The target was cytidylate kinase from Methanothrix thermoacetophila: MIITISGPPGSGTSTLARGLSEVLGVRWVNSGDLFRRIAAERGLSLKELGRLAEQGPEIDYLIDDAQRSLAKSGSGIFEGRLAGHMLDADLKIMLKTSLSVRASRIAKRENKSIEEALSEARAREECEARRYKMYYNIDINDLSIYDLIIDTGRWDERGTLSIALAAIRALK

The starting design was a 94-residue minibinder: GPDPPELTEEERRKAAEDVRAYREGKDEAALDRYPDLFLLIVVKADGRVFAVPFRSEEERRREAEVVEFIARRFDLDARIYAGPFREVLRRLRR

The two are predicted to dock like this:
Amino acid sequence: MIITISGPPGSGTSTLARGLSEVLGVRWVNSGDLFRRIAAERGLSLKELGRLAEQGPEIDYLIDDAQRSLAKSGSGIFEGRLAGHMLDADLKIMLKTSLSVRASRIAKRENKSIEEALSEARAREECEARRYKMYYNIDINDLSIYDLIIDTGRWDERGTLSIALAAIRALK
Amino acid sequence: GPDPPELTEEERRKAAEDVRAYREGKDEAALDRYPDLFLLIVVKADGRVFAVPFRSEEERRREAEVVEFIARRFDLDARIYAGPFREVLRRLRR
């Protein structure tokens, strides 16, 4: 059983992935952990590998391909912004949190106005969407590929886990 | 004097766009536009091509080694071409 979990920063993807992994007894794989494993196996620091990965999209895309290869080898929870687009999965979950909720969280954390945080968050999201379209031909705002979309501004961590588990139990 | 500066993001983007235009037959002059750059190209089985230019042969080689390692380690279907910009770009068109 292959389950993907995707969402923007601050939407709770790692919390849900951990909870599902623990309840279901399956591995949790994310692209960040693969990045760290690759650096370790090559004897590179994370800073050195990150610098190489900034030269273009190819390293990040190959890590996403590696995630696909791992998915073919067994069951798991696969967490990543592009995981739903890249993997053939039994269930594709998208977590969303409104831009205003995420901006409010950023404003508190960084001691800036909500207006300033909102402006910065919107600009970042537009830039990211352009990169995903340019390099991957993926419209990140098109949510049609996802089987389940959960608003984590409405549901807390326990509720989000319960909803995801109910969807998984409904699969046959 | 010192080592030449790294390419800016704008310079990398421009060179990668010129690679694409050259492949499409739209910018033949791109073949000779960057005599001092190096190029890494990754060709995916699905036909996608990623072009990454470098001012330093050493940085190009380091990146190519990581790309090749990932492809081999996870048995990924990707072809990698690396070398001076002109030589690599000419091979891409055949």

The site was largely helical, with a hydrophobic patch formed by target Leu34, Ile38, Ile59, Leu62 and Ala66 and a polar border that included Glu41, Arg42, Arg51, Gln55, Glu58 and Asp65. The binder laid its third helix over the patch, while two strands met the target around Glu58 and Tyr61. Nothing here was measured; all structures and effects on binding were predicted.

The starting design was the first template, meaning the best design so far, on which each candidate was built. Glutamate in place of binder Leu76 gave a large predicted loss. In the loop after the third helix, the leucine had rested against target Leu62 and Asp65; with glutamate, no reliable binding pose emerged. The mutation probably both removed hydrophobic cover and set one carboxylate beside another.

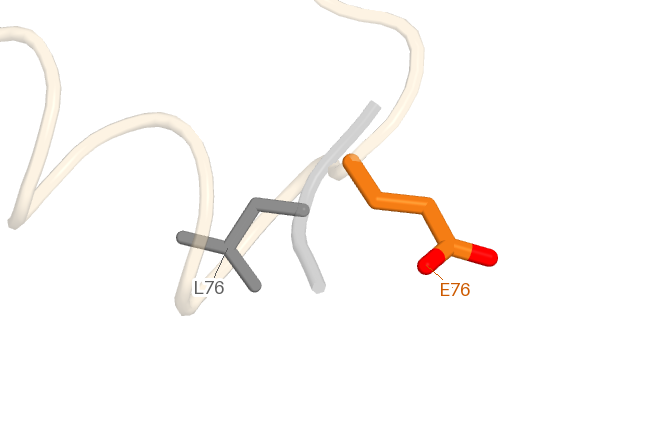
Glutamate (orange) in place of binder Leu76 (gray), with the old binder overlaid on the new pose and no target residue (blue in other close-ups) near enough to draw. Here and below, any dashes link polar atoms that lie close in one sampled model; the text follows the consensus of the predictions, so the two can differ.

Serine in place of Glu59, in the binder's third helix, was predicted to be neutral. The glutamate's salt bridge to target Arg51 disappeared, as did the one from binder Glu6, and serine found no lasting partner. These ion pairs apparently added little, as is common where water competes for the charges.

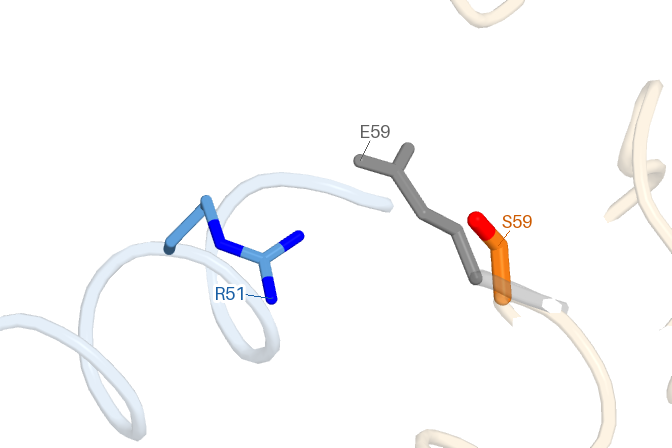
Serine in place of binder Glu59, with target Arg51.

With proline in place of binder Leu76, predicted affinity was far lower. The complex could no longer be modelled with confidence. Proline adds no charge, so the simplest reading of both mutations here was that leucine's fit against target Leu62 and Asp65 mattered, though proline may also have strained the loop.

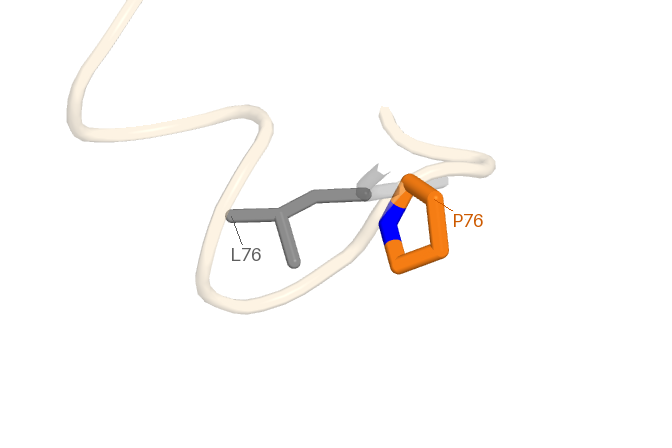
Proline in place of binder Leu76, with the old binder overlaid on the new pose and no target residue within range.

A candidate with tyrosine in place of binder Asp46 underperformed badly in silico. This aspartate, in the loop between the first two strands, had only grazed target Tyr61, so its contacts did not explain why the pose became uncertain. Aspartate often stabilizes tight turns, and that role may have been lost.

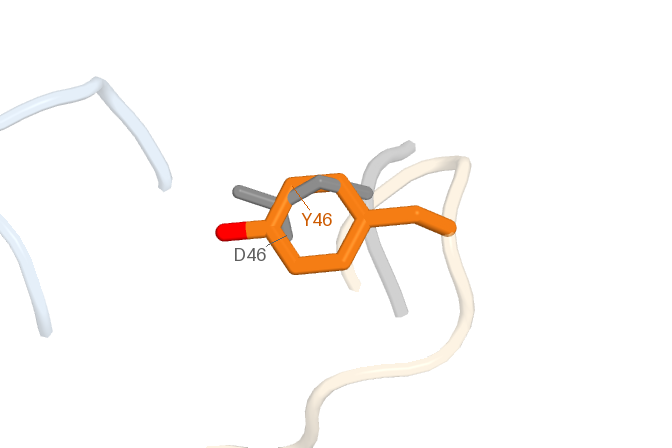
Tyrosine in place of binder Asp46, with the old binder overlaid on the new pose and no target residue nearby.

Alanine in place of both Lys14 and Glu63, together with glutamate in place of Phe69, left the binder's predicted affinity about unchanged. Position 14, in the first helix, had no stable target contact either way. In the third helix, Ala63 touched target Leu49 instead of Leu52 and Gln55, and no longer put a negative charge near target Glu58. Glu69 kept the ring's contacts with target Ile38 and Arg42, lost Glu41 and formed a salt bridge with Arg42. The binder also shifted on the target, so gains and losses may have cancelled. None of these mutations was kept.

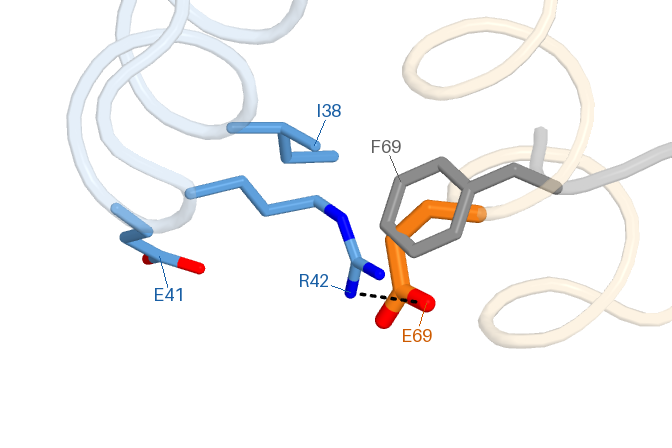
Glutamate in place of binder Phe69, with target Ile38, Glu41 and Arg42.

Arginine in place of Glu57, early in the binder's third helix, was predicted to be strongly deleterious. The glutamate had no regular partner on the target, yet the candidate lacked a dependable pose. The contacts offered no explanation; reversing a charge near the helix's amino end might have destabilized the binder itself.

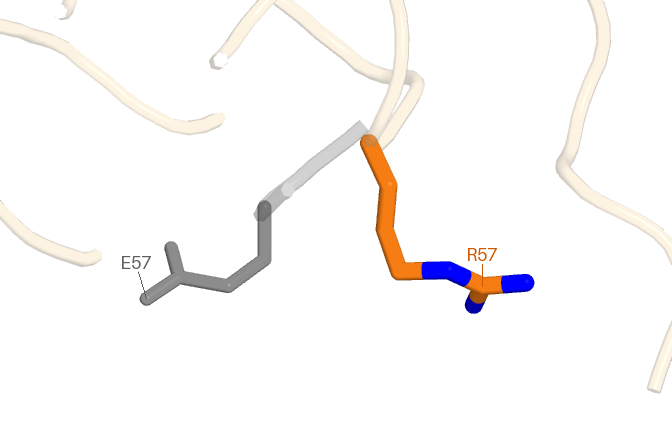
Arginine in place of binder Glu57, with the old binder overlaid on the new pose and no target residue close enough to show.

Leucine in place of binder Val52 was expected to hurt severely. From the loop after the second strand, valine had sat against target Gln55 and Glu58, whereas the leucine candidate could not be placed with any certainty. Both residues are hydrophobic, which suggested a problem of size or shape.

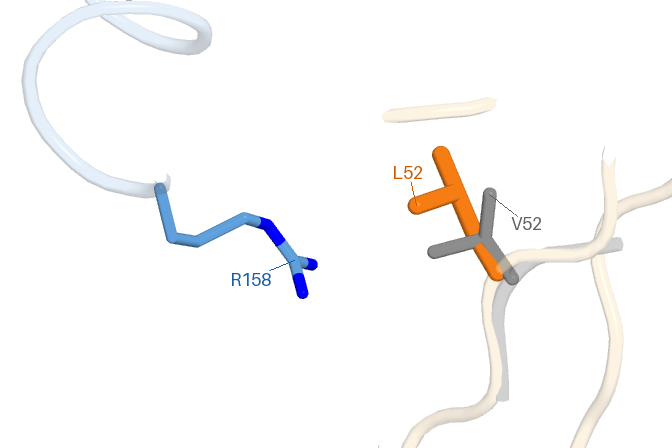
Leucine in place of binder Val52, with target Arg158 and the old binder overlaid on the new pose.

The next candidate combined proline in place of binder Val52, glutamate in place of Arg62 and histidine in place of Glu63, and it far outperformed the template in silico. Pro52 kept the contact with target Glu58. In the third helix, Arg62 had only brushed target Glu48 and Leu52, while Glu62 took over the salt bridge to target Arg51 from binder Glu59. His63 still lay against target Leu52 and Gln55, but added hydrogen bonds to Gln55 and the Leu52 backbone and removed a negative charge beside target Glu58. That was plausible chemistry for a gain, although this candidate could not separate the three effects. It became the template.

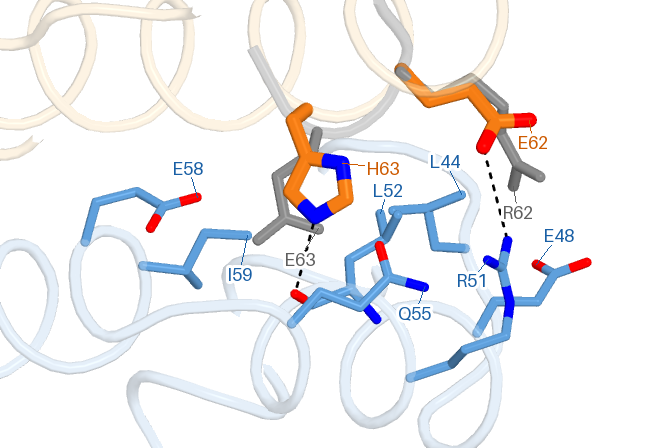
Histidine in place of binder Glu63 and glutamate in place of Arg62, with target residues including Arg51, Leu52, Gln55 and Glu58.

Tyrosine in place of Arg48, on the binder's second strand, made little predicted difference and was not retained. Arginine had leaned on target Tyr61 and hydrogen-bonded to it. Tyrosine touched target Tyr61, Tyr136 and Asn137 and bonded to the Tyr136 backbone, but contacts from other binder residues to target Gln55 fell away, perhaps offsetting the wider reach.

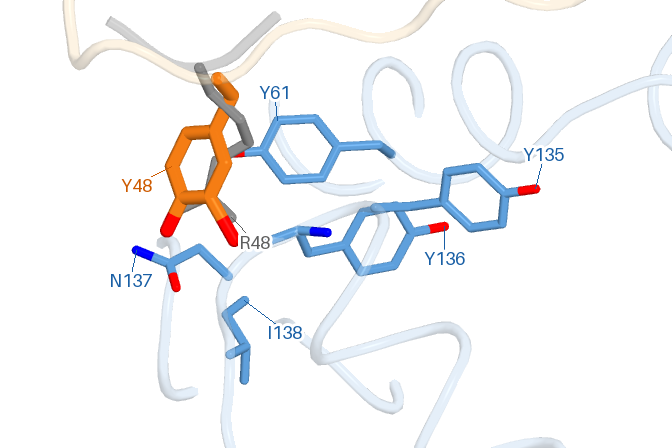
Tyrosine in place of binder Arg48, with target Tyr61 and Tyr135 through Ile138, and the old binder overlaid on the new pose.

Predicted affinity was lower with alanine in place of binder His63. The methyl group scarcely reached target Leu52 and Glu58 and could not reproduce the hydrogen bonds to Leu52 and Gln55. This single mutation argued that histidine contributed something of its own, beyond the removal of an acid, and His63 stayed.

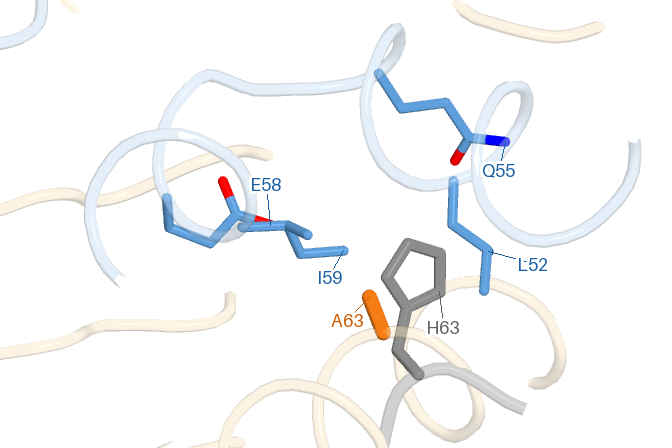
Alanine in place of binder His63, with target Leu52, Gln55, Glu58 and Ile59.

Arginine in place of binder Glu62, a return to the starting residue, brought a slight predicted gain. It put a positive charge near target Arg51, but binder Glu59 recovered its salt bridge to that residue, which may have compensated. Glu62 had evidently not been needed for the earlier improvement. This candidate, still carrying Pro52 and His63, became the template.

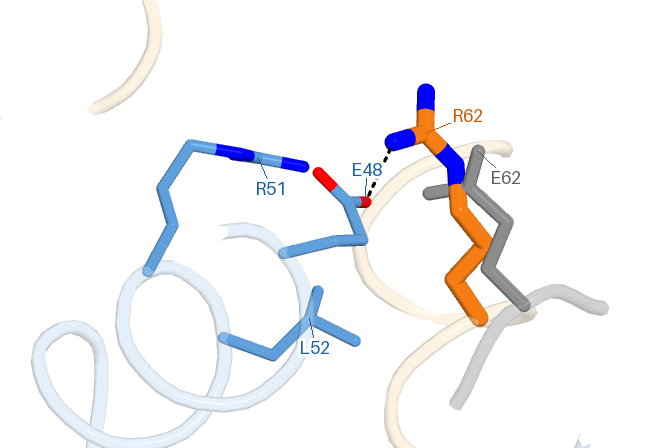
Arginine in place of binder Glu62, with target Glu48, Arg51 and Leu52.

With leucine in place of Phe50 on its second strand, the binder performed on a par with the template in silico. Leucine held on to target Glu58 and Tyr61 but not Pro57, and binder Lys44 and Arg48 lost their contacts with Tyr61. A smaller hydrophobic group seemed adequate here, though the template kept its phenylalanine.

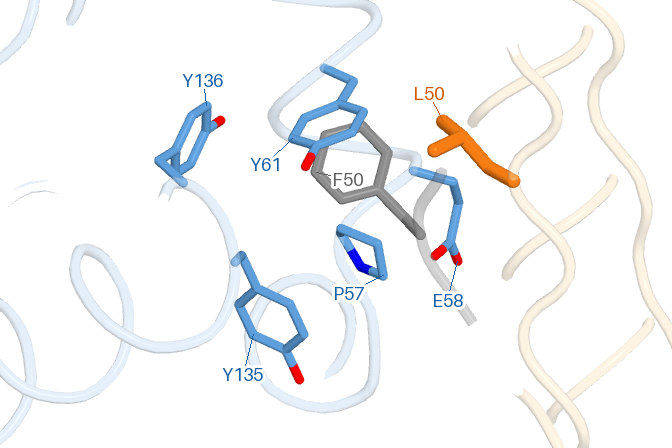
Leucine in place of binder Phe50, with target Pro57, Glu58, Tyr61, Tyr135 and Tyr136.

A large predicted loss came with threonine in place of binder Phe74. At the end of the third helix, the ring had covered target Leu34, Ile38 and Ala66, while its backbone hydrogen-bonded to target Ser69. No convincing pose remained with threonine, which was probably too small and polar for this part of the patch.

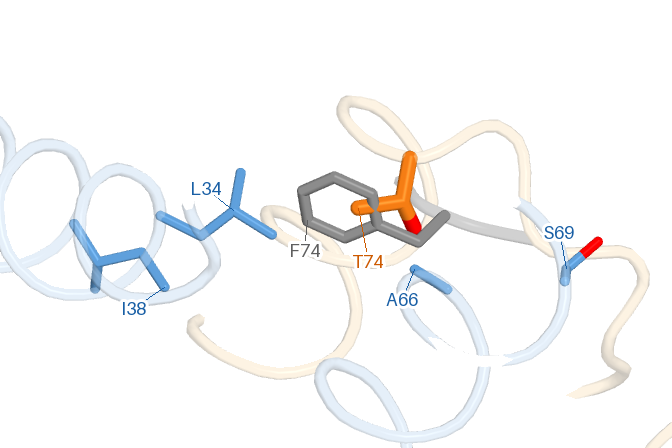
Threonine in place of binder Phe74, with target Leu34, Ile38, Ala66 and Ser69.

Arginine in place of binder Phe50, tyrosine in place of His63 and glutamate in place of Phe69 were together predicted to be highly deleterious. The rings that had met target Tyr61 and Ile38 became charged groups, and the histidine bonded to target Leu52 and Gln55 became a bulkier residue. The pose was too uncertain to assign new contacts. Glu69 had been tolerated in another combination, and no one mutation could be blamed.

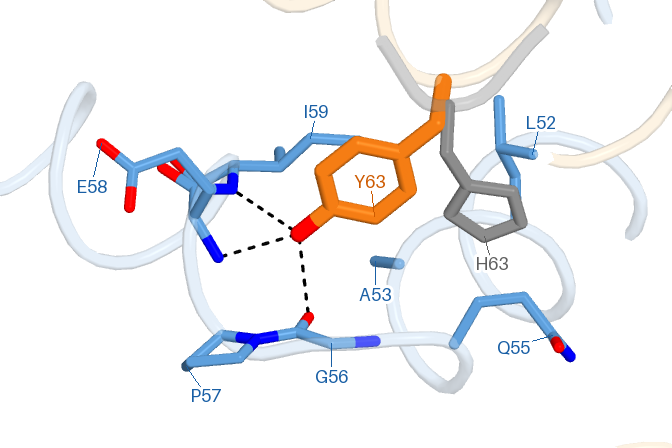
Tyrosine in place of binder His63, with target residues including Leu52, Gln55, Glu58 and Ile59.

Isoleucine in place of Val66, in the binder's third helix, was expected to help slightly. Valine had reached only target Ile59, whereas isoleucine also met target Arg42 and Leu44. The extra carbon presumably filled spare room at the edge of the patch while preserving the branched shape. The mutation was carried into the template.

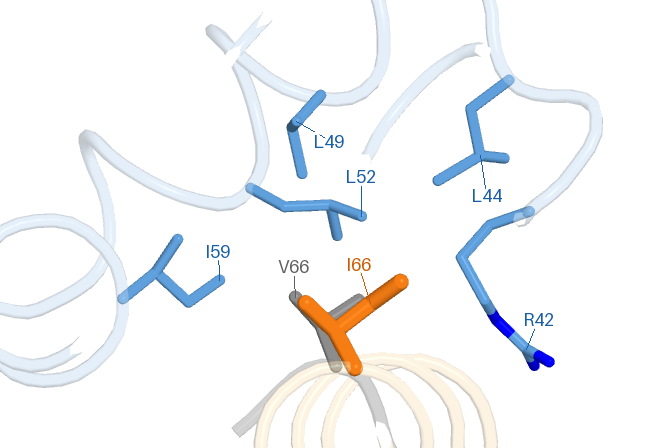
Isoleucine in place of binder Val66, with target Arg42, Leu44, Leu49, Leu52 and Ile59.

Arginine in place of binder Pro52 underperformed by a wide margin in silico. Where proline had simply touched target Glu58, arginine formed a salt bridge with it and hydrogen bonds to target Leu52 and Gln55. Elsewhere, however, binder Phe50 came off target Pro57 and Glu58, and new contacts appeared at target Arg131 and Met134. Taken with the leucine result, this suggested that a long side chain here disturbed the surrounding interface, however attractive its own contacts looked.

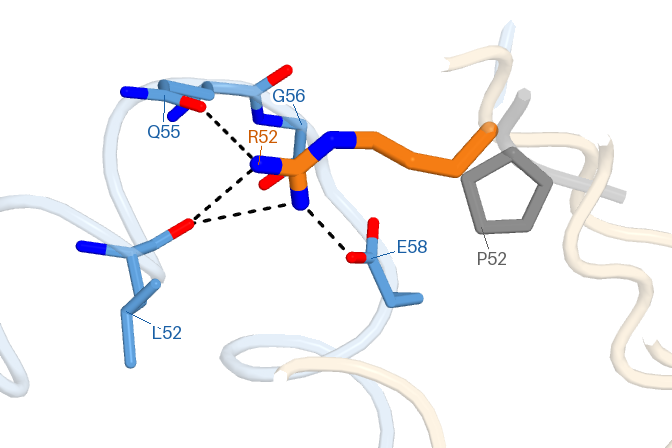
Arginine in place of binder Pro52, with target Leu52, Gln55, Gly56 and Glu58.

For a binder with asparagine in place of Asp36, leucine in place of Ile66 and arginine in place of Ile70, predicted affinity was much lower. Asp36, in a loop, had made no persistent contact; Ile66 had met target Arg42, Leu44 and Ile59, and Ile70 had lain against target Ile38 and Leu62. No trustworthy pose was found. Forcing arginine onto the hydrophobic patch was a likely cause, but that mutation was not tested alone.

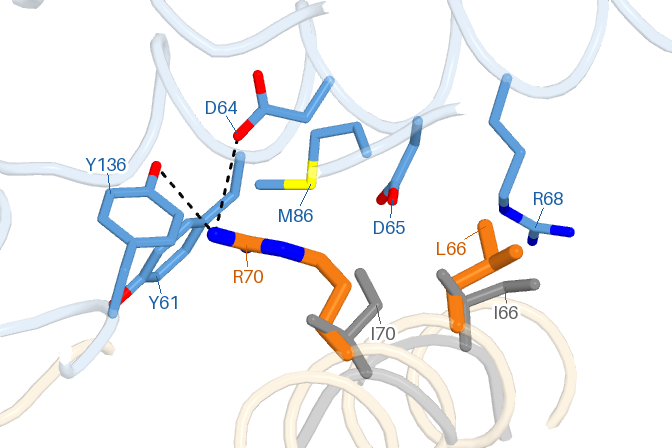
Arginine in place of binder Ile70 and leucine in place of Ile66, with target residues including Tyr61, Asp65 and Arg68, and the old binder overlaid on the new pose.

Histidine in place of binder Lys44, valine in place of Arg48 and threonine in place of Phe54 produced a large predicted loss. On the first strand, His44 stayed against target Tyr61 but replaced the salt bridge to target Asp65 with a hydrogen bond. Val48 no longer engaged Tyr61, and loop residue Thr54 lost a marginal contact with target Gln55. A looser hold around Tyr61 and Asp65 may have been responsible, though the individual effects were unresolved.

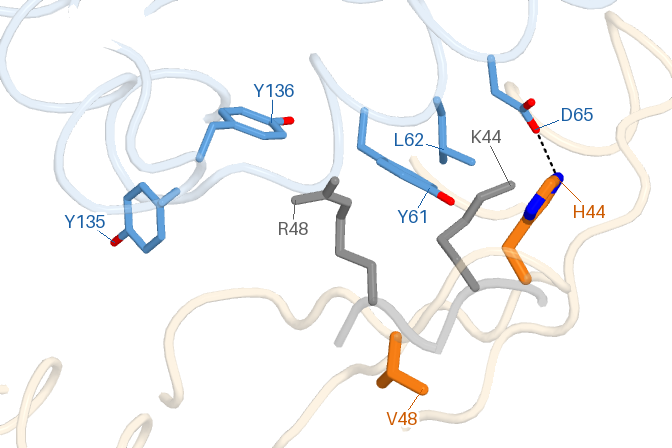
Histidine in place of binder Lys44 and valine in place of Arg48, with target Tyr61, Leu62, Asp65, Tyr135 and Tyr136.

Valine in place of binder Ile70 was predicted to be neutral and was not adopted. It retained the contacts with target Ile38 and Leu62, suggesting that this third-helix position could spare a carbon if it stayed hydrophobic.

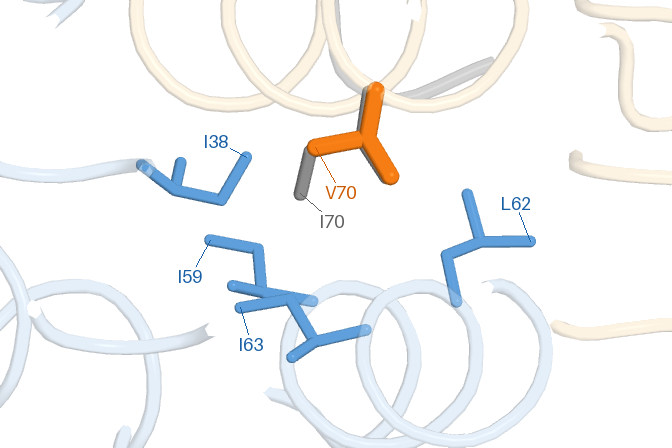
Valine in place of binder Ile70, with target Ile38, Ile59, Leu62 and Ile63.

The best design overall carried proline in place of Val52, histidine in place of Glu63 and isoleucine in place of Val66: GPDPPELTEEERRKAAEDVRAYREGKDEAALDRYPDLFLLIVVKADGRVFAPPFRSEEERRRHAEIVEFIARRFDLDARIYAGPFREVLRRLRR

It far outperformed the starting design in silico, and its interface was modelled with moderate confidence.

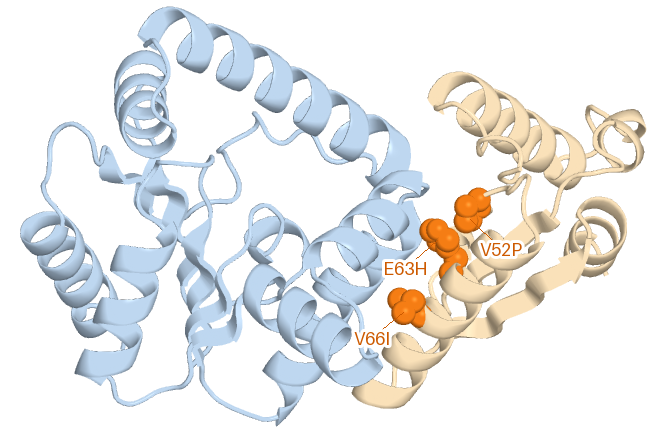
The whole final complex, with the target pale blue, the binder pale orange and side chains that differ from the start as orange spheres.

The predictions favored a binder that covered the target's hydrophobic patch with nonpolar side chains: Phe74 over target Leu34, Ile38 and Ala66, Leu76 against target Leu62, isoleucine or valine at position 70 and, by a small margin, isoleucine at 66. Near target Leu52, Gln55 and Glu58, they favored a hydrogen-bonding histidine at binder position 63 and a compact residue, proline or valine, at 52. On the binder's strands, position 50 accepted phenylalanine or leucine and position 48 arginine or tyrosine. Keeping Lys44 opposite target Asp65 looked prudent, though it was changed only in combination, while salt bridges to target Arg51 appeared dispensable.

The changes predicted to be worth avoiding in the binder were threonine at 74, glutamate or proline at 76, longer side chains at 52 and, less certainly, a charge at 70. The predictions also favored retaining binder Asp46 and Glu57, whose tested replacements were costly even though neither residue had much contact with the target.